Mutating a nanobody against a Hydra von Willebrand factor A domain protein

The target is von Willebrand factor A domain-containing protein 3B-like from Hydra vulgaris, or possibly one domain of it.

Target sequence: RKLFGIIEGRSICIILDINPDDKQALAYFIKCLISLLKQQLVYVEKFNFIRAASEIITWQPHCVTVTPESVSNAVSWIMDLDLDVKNKSSTVLECLFYAINDTS

The binder is a 120-residue nanobody that starts as: EVQLVESGGGVVQPGRSLRLSCAASGFPLFVYIMHWVRQAPGKGLEWIGWILLDGSKKYNPSLKSLVTISRDDSTNTLYLQMNSLRAEDTAIYYCARNNPGSPEPEIAYWGKGTLVTVSS

This is the structural model for those sequences.
Amino acid sequence: RKLFGIIEGRSICIILDINPDDKQALAYFIKCLISLLKQQLVYVEKFNFIRAASEIITWQPHCVTVTPESVSNAVSWIMDLDLDVKNKSSTVLECLFYAINDTS
Amino acid sequence: EVQLVESGGGVVQPGRSLRLSCAASGFPLFVYIMHWVRQAPGKGLEWIGWILLDGSKKYNPSLKSLVTISRDDSTNTLYLQMNSLRAEDTAIYYCARNNPGSPEPEIAYWGKGTLVTVSS
Repeated sequence: RKLFGIIEGRSICIILDINPDDKQALAYFIKCLISLLKQQLVYVEKFNFIRAASEIITWQPHCVTVTPESVSNAVSWIMDLDLDVKNKSSTVLECLFYAINDTS
Repeated sequence: EVQLVESGGGVVQPGRSLRLSCAASGFPLFVYIMHWVRQAPGKGLEWIGWILLDGSKKYNPSLKSLVTISRDDSTNTLYLQMNSLRAEDTAIYYCARNNPGSPEPEIAYWGKGTLVTVSS
């Protein structure tokens, strides 16, 4: 149930360390996340999502341009995540290194 | 399982309006980009438009004045309103769900289609 964000320049990479127990709670969380992303669009040009599982899982290999379409697809991707894959908090450091190298 | 079932097609006279429905099961419509696409006899696929998570819509410019896409989140149903129908609007109409793994729109799931025939 943890979210981390790395902002470097005009790119944001969001790291997901979440184990949602309820699909309705996940749907509500996604709606709130969309609202937050809309508030940040003024100064953010690119974004990505990375999941801290047994290994890193990225939505895209690199940050992509923020558009209504790409945000919609990223949210859908989060909704499609395999909840049986266990998160691993020690993988968060690998996610951070990946994100830093991508957003530089 | 993802299922998309269109309904509301049939024979309609020119100048009339028609509303198509697409009942979705296995996923909530409001978290995916949803498309309408049609295929006229002997022709290729023609994209009609889409609706995004926030309800914003985009239409094929050649059809923009004739169609409206909407959805009802409480019934998990996508709609296509078509007005002032012409013989050239005769086609099989499909609803479709986008592939969330792509940064650009890309259809991954298609409905079965519903036939609309515009004929005197």

Numbering is sequential along each chain and follows no antibody scheme. The target's site comprises helical residues between A27 and K38 and between P68 and D80, together with loop residues W59, Q60 and V64. All three of the nanobody's binding loops, CDR1 to CDR3, reach it. The structures and binding effects described here, however plausible, are computed rather than measured. Each mutant is made from, and compared with, the working design, the best found so far.

1. Predicted binding verdict, V31A in the binder: greatly improved. In CDR1, alanine keeps valine's backbone hydrogen bond to target S76 and its contact with M79. Binder F30 now reaches target A27, and binder P103 reaches target W59, so the smaller side chain may let the loops settle closer. V31A enters the working design.

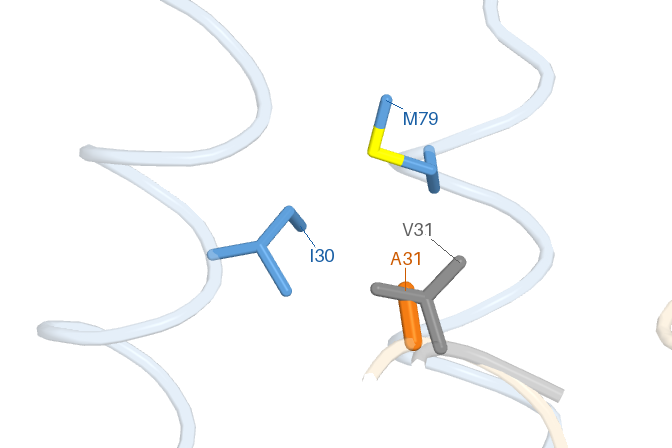
V31A beside target I30 and M79, with the old side chain gray, the new one orange and target residues blue. Here and below, any dashes link polar atoms that lie close in one sampled model; some don't hold up in repeat predictions, and the text doesn't count them.

2. Two changes are made to the binder: N99Y/P103W. The computed outcome for binding is a steep decline. In CDR3, N99 only grazes target N73, while P103 rests against target W59, Q60 and V64. The mutant has no reliable pose; added bulk or the loss of proline's stiffness could be responsible.

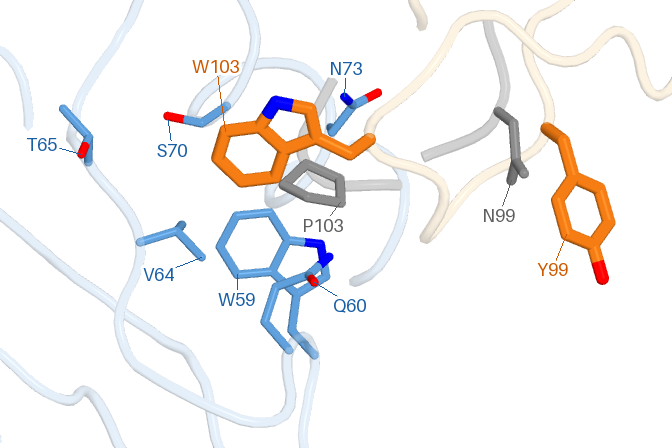
N99Y/P103W, with target W59, Q60, V64 and N73.

3. The thing to know about L52I/P105G is that it is predicted to weaken the interaction. Position 52 in CDR2 keeps its contact with target P68. In CDR3, glycine gives up proline's contact with target E69, and a backbone hydrogen bond to target N73 passes from binder S102 to P103. This pair alone cannot show which mutation is costly.

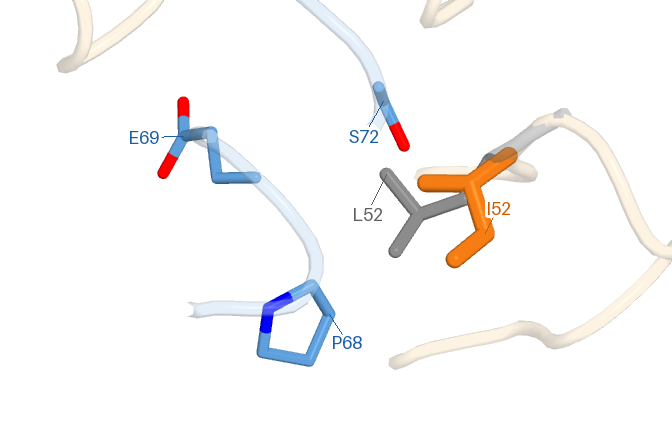
L52I, with target P68, E69 and S72.

4. Predicted binding verdict, L52F/N99Y: steady. Phenylalanine extends the contact at 52 from target P68 to E69, while tyrosine, like asparagine, hardly meets target N73. Binder K58 gains a salt bridge to E69, but the additions bring no clear advantage, and the working design stands.

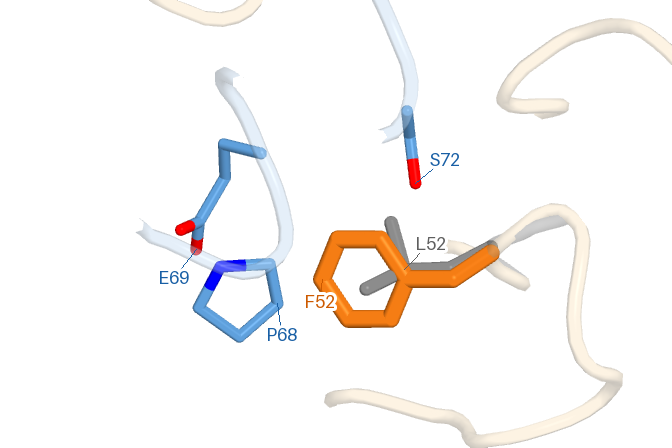
L52F, with target P68, E69 and S72.

5. The binder receives F30I/L52N, and the modelled outcome is a large decline in binding. The CDR1 ring of F30 lies across target A27, I30, K31 and I34, and L52 covers target P68. With both replaced, no dependable pose emerges, plausibly because too much nonpolar surface is lost.

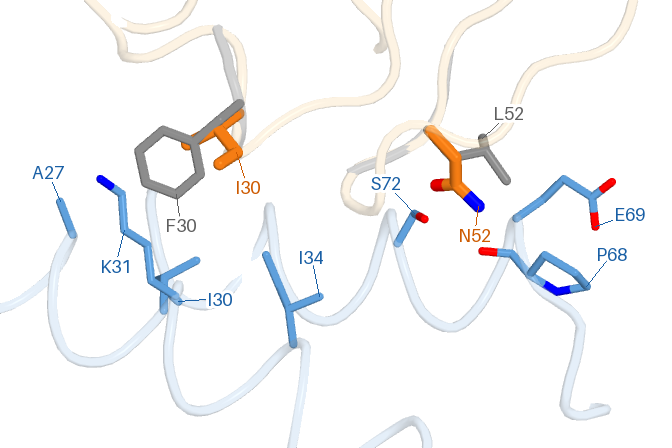
F30I/L52N laid onto the earlier pose, with target A27, I30, K31, I34 and P68.

6. N99D/P105G is expected to weaken the interaction greatly. It puts a charge where the binder skims target N73 and removes the proline that leans on target E69. The mutant cannot be placed with confidence, so contacts do not reveal the cause.

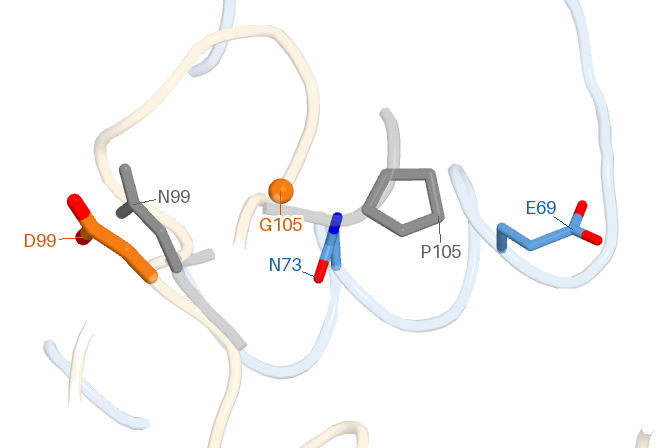
N99D/P105G laid onto the earlier pose, with target E69 and N73.

7. Computed binding verdict, I33Y/D54Y: much worsened. Binder I33 in CDR1 sits against target E69 and S72, and binder D54 in CDR2 forms a salt bridge with target K38. The tyrosines add bulk and remove that negative charge, either of which might explain why no trustworthy pose is found.

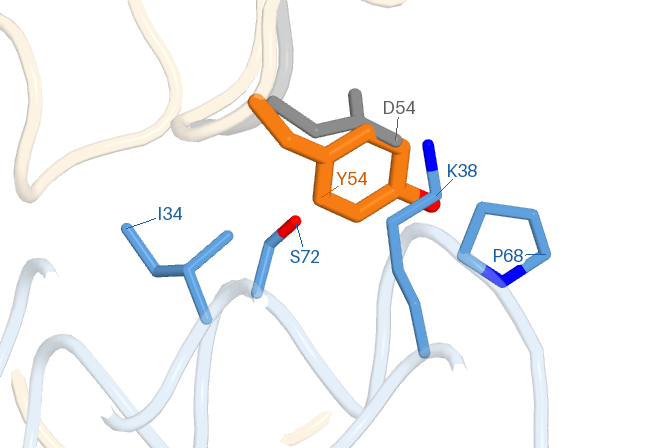
D54Y laid onto the earlier pose, with target I34, K38, P68 and S72.

8. A single change is made: L52I. The predicted outcome for binding is a decline. Isoleucine retains target P68 and adds S72, and binder N98 gains a hydrogen bond to target S76, so the contacts do not explain the loss. L52I could by itself account for the decline of mutant 3.

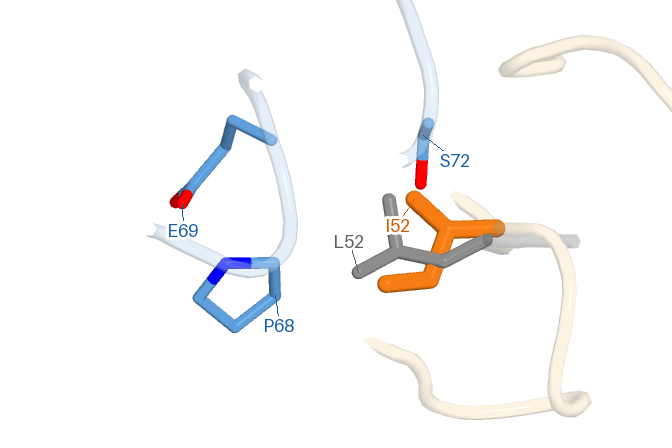
L52I alone, with target P68, E69 and S72.

9. The thing to know about W50E is that it leaves the modelled interaction about the same. A CDR2 tryptophan lying against target E69 becomes a like charge beside it. Binder K58 forms a salt bridge with E69, which may offset the repulsion. The mutation is not kept.

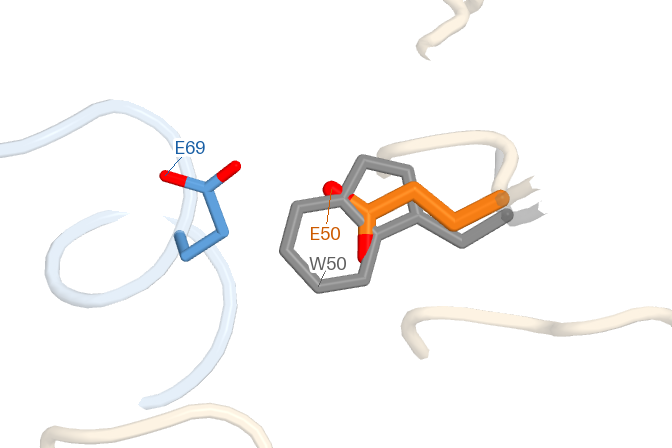
W50E, with target E69.

10. Predicted binding verdict, F30L: much worsened. Where phenylalanine spans target A27, I30, K31 and I34, leucine merely brushes K31. Both are hydrophobic, so this helical patch appears to need the reach and broad face of the ring.

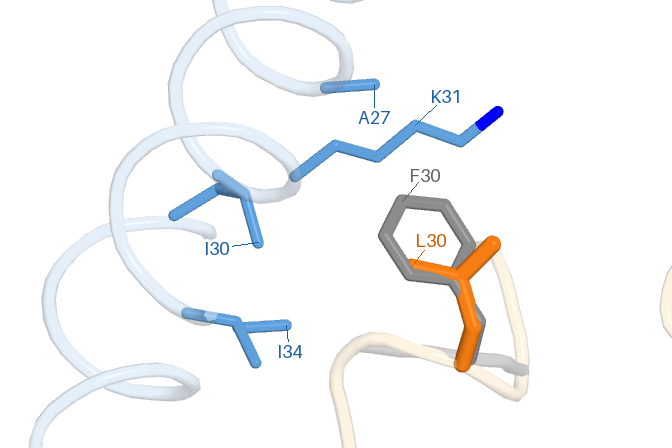
F30L, with target A27, I30, K31 and I34.

11. The binder receives A31E, and computed binding falls sharply. Alanine fits against target M79, its backbone bonded to target S76, whereas glutamate yields no reliable pose. Since alanine also outperforms valine, the position probably has little room, least of all for a long, charged side chain.

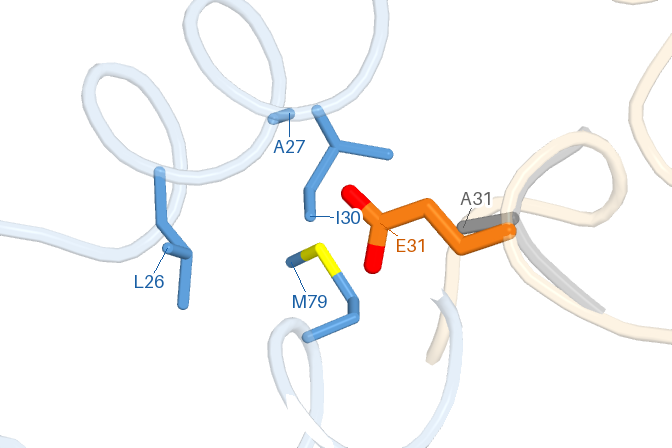
A31E laid onto the earlier pose, with target L26, A27, I30 and M79.

12. N99Q/P100M is predicted to weaken the interaction severely. Binder N99 makes little contact, but P100 nestles against target S76 and W77 and makes a backbone hydrogen bond to W59. The mutant's placement is uncertain. Losing proline may unsettle CDR3, although neither mutation is tested alone.

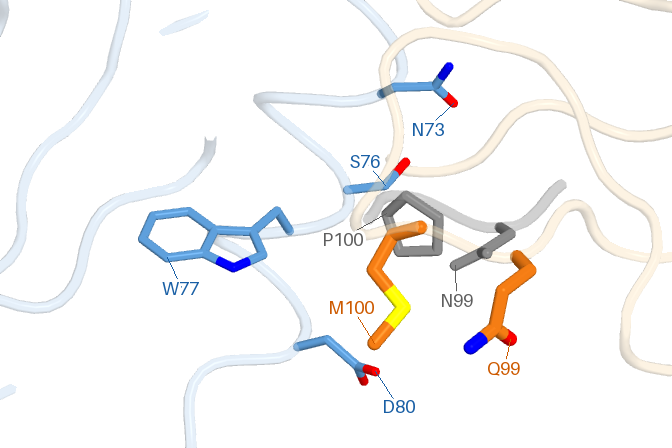
N99Q/P100M, with target N73, S76, W77 and D80.

13. Modelled binding verdict, W50R/P105G: improved. Arginine turns tryptophan's contact with target E69 into a salt bridge, while glycine withdraws from E69. Binder P103 leaves target W59 and takes over from binder S102 the backbone hydrogen bond to target N73. Charge pairing is a plausible contributor, but the two effects are not separated. Both mutations join the working design.

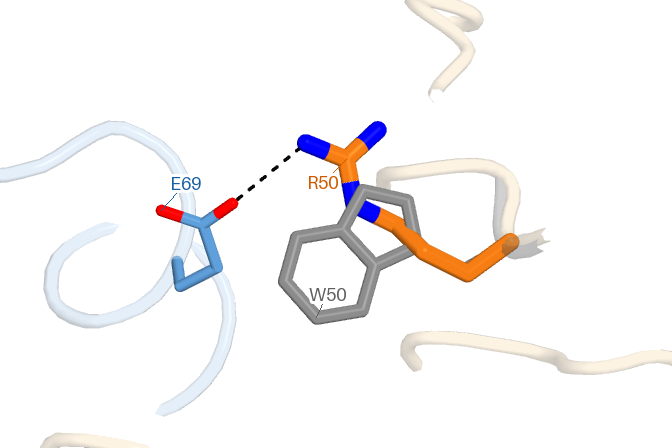
W50R, with target E69.

14. Two changes are made: P28I/L53W. The expected outcome for binding is a decline. Position 28 in CDR1 still touches target M79. In CDR2, tryptophan trades target V75 for K38 and adds a backbone hydrogen bond to S72. Meanwhile binder F30 loses target I30 and I34, which suggests that the pair dislodges this important ring.

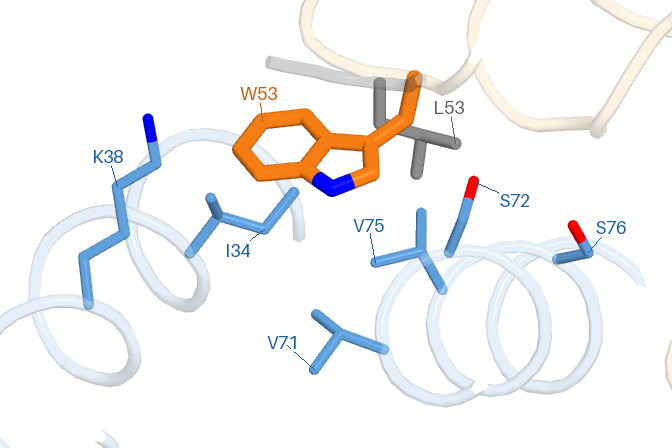
L53W, with target I34, K38, S72 and V75.

15. The thing to know about R97D/G105N is that it greatly weakens the predicted interaction. Binder R97 and G105, both in CDR3, only skim target D80 and N73, respectively, yet the mutant has no dependable pose. Repulsion from D80 or an altered loop shape is possible, but such slight contacts settle nothing.

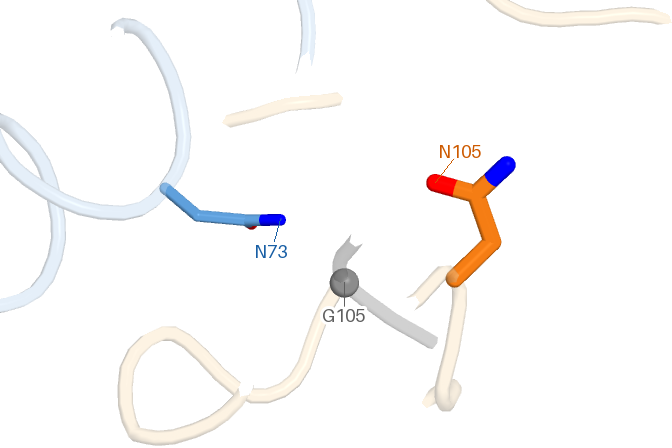
G105N, with target N73.

16. Computed binding verdict, L53T/S56E: improved. Threonine preserves leucine's contacts with target I34, S72 and V75 and adds backbone and side-chain hydrogen bonds to S72. Neighbouring binder L52 spreads onto target E69 and S72. Position 56, previously without steady contact, now just reaches target K38, where opposite charges may help. Either mutation could contribute, and both are carried forward.

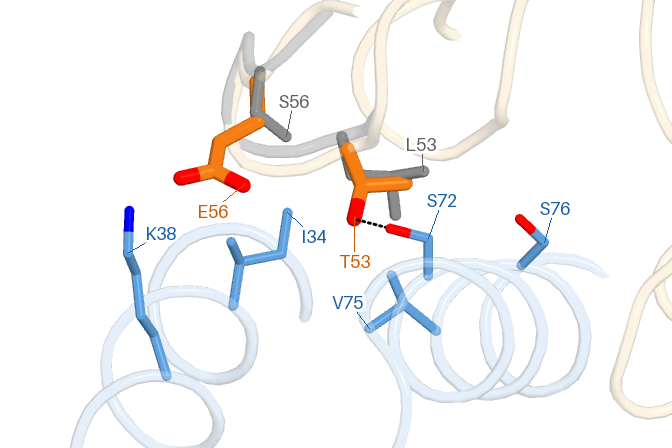
L53T/S56E, with target I34, K38, S72 and V75.

17. One change is made: Y32W. The predicted outcome for binding is a decline. Both rings at this CDR1 position lie on target S76, M79 and D80, but tryptophan loses the hydrogen bond to D80, and binder T53 slips off target I34. Tyrosine's hydroxyl seems more useful here than a larger ring.

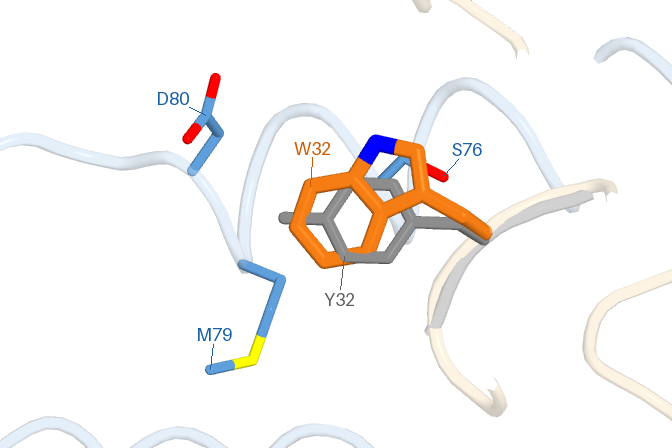
Y32W, with target S76, M79 and D80.

18. Y32T/R50L is expected to weaken the interaction greatly. Threonine scarcely reaches target S76 and abandons M79 and D80, while leucine cannot replace arginine's salt bridge to target E69. New salt bridges from binder K58 to E69 and binder R97 to D80 apparently fail to compensate.

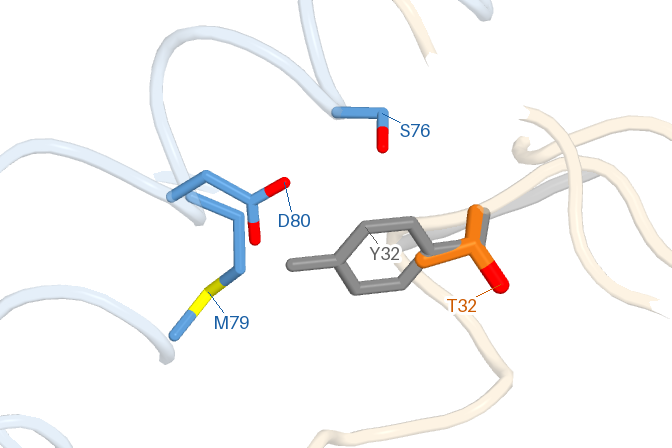
Y32T, with target S76, M79 and D80.

The best design overall is mutant 16, which carries V31A/W50R/L53T/S56E/P105G. It is predicted to bind far better than the starting nanobody, and its interface is modelled with confidence.

Final sequence: EVQLVESGGGVVQPGRSLRLSCAASGFPLFAYIMHWVRQAPGKGLEWIGRILTDGEKKYNPSLKSLVTISRDDSTNTLYLQMNSLRAEDTAIYYCARNNPGSPEGEIAYWGKGTLVTVSS

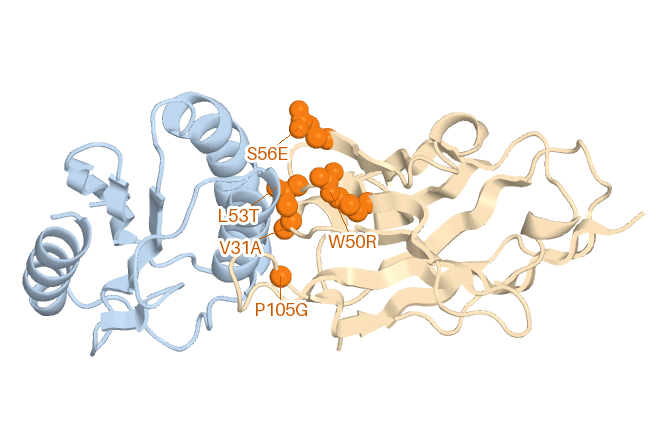
The final complex, with the target pale blue, the binder pale orange and side chains that differ from the start as orange spheres.

Against this target, the predictions most clearly favor a CDR1 with a small residue between two aromatic rings: F30 across the target helix from A27 to I34, A31 against target M79, and Y32 hydrogen-bonded to target D80. In CDR2 they favor leucine over isoleucine at 52. On the weaker evidence of paired mutations, they also favor matched polar partners: binder R50 for target E69, binder T53 for target S72, and binder D54 for target K38. The preferred CDR3 keeps P100 and P103 beside the target's loop residues, bonds to target N73, and accepts glycine at 105 alongside R50. The changes to avoid are an aliphatic residue at 30, a larger or acidic one at 31, and loss of tyrosine at 32. Bulky aromatics at 33, 53, 54 and 103 also warrant caution, since each appears only in a double mutant predicted to bind less well.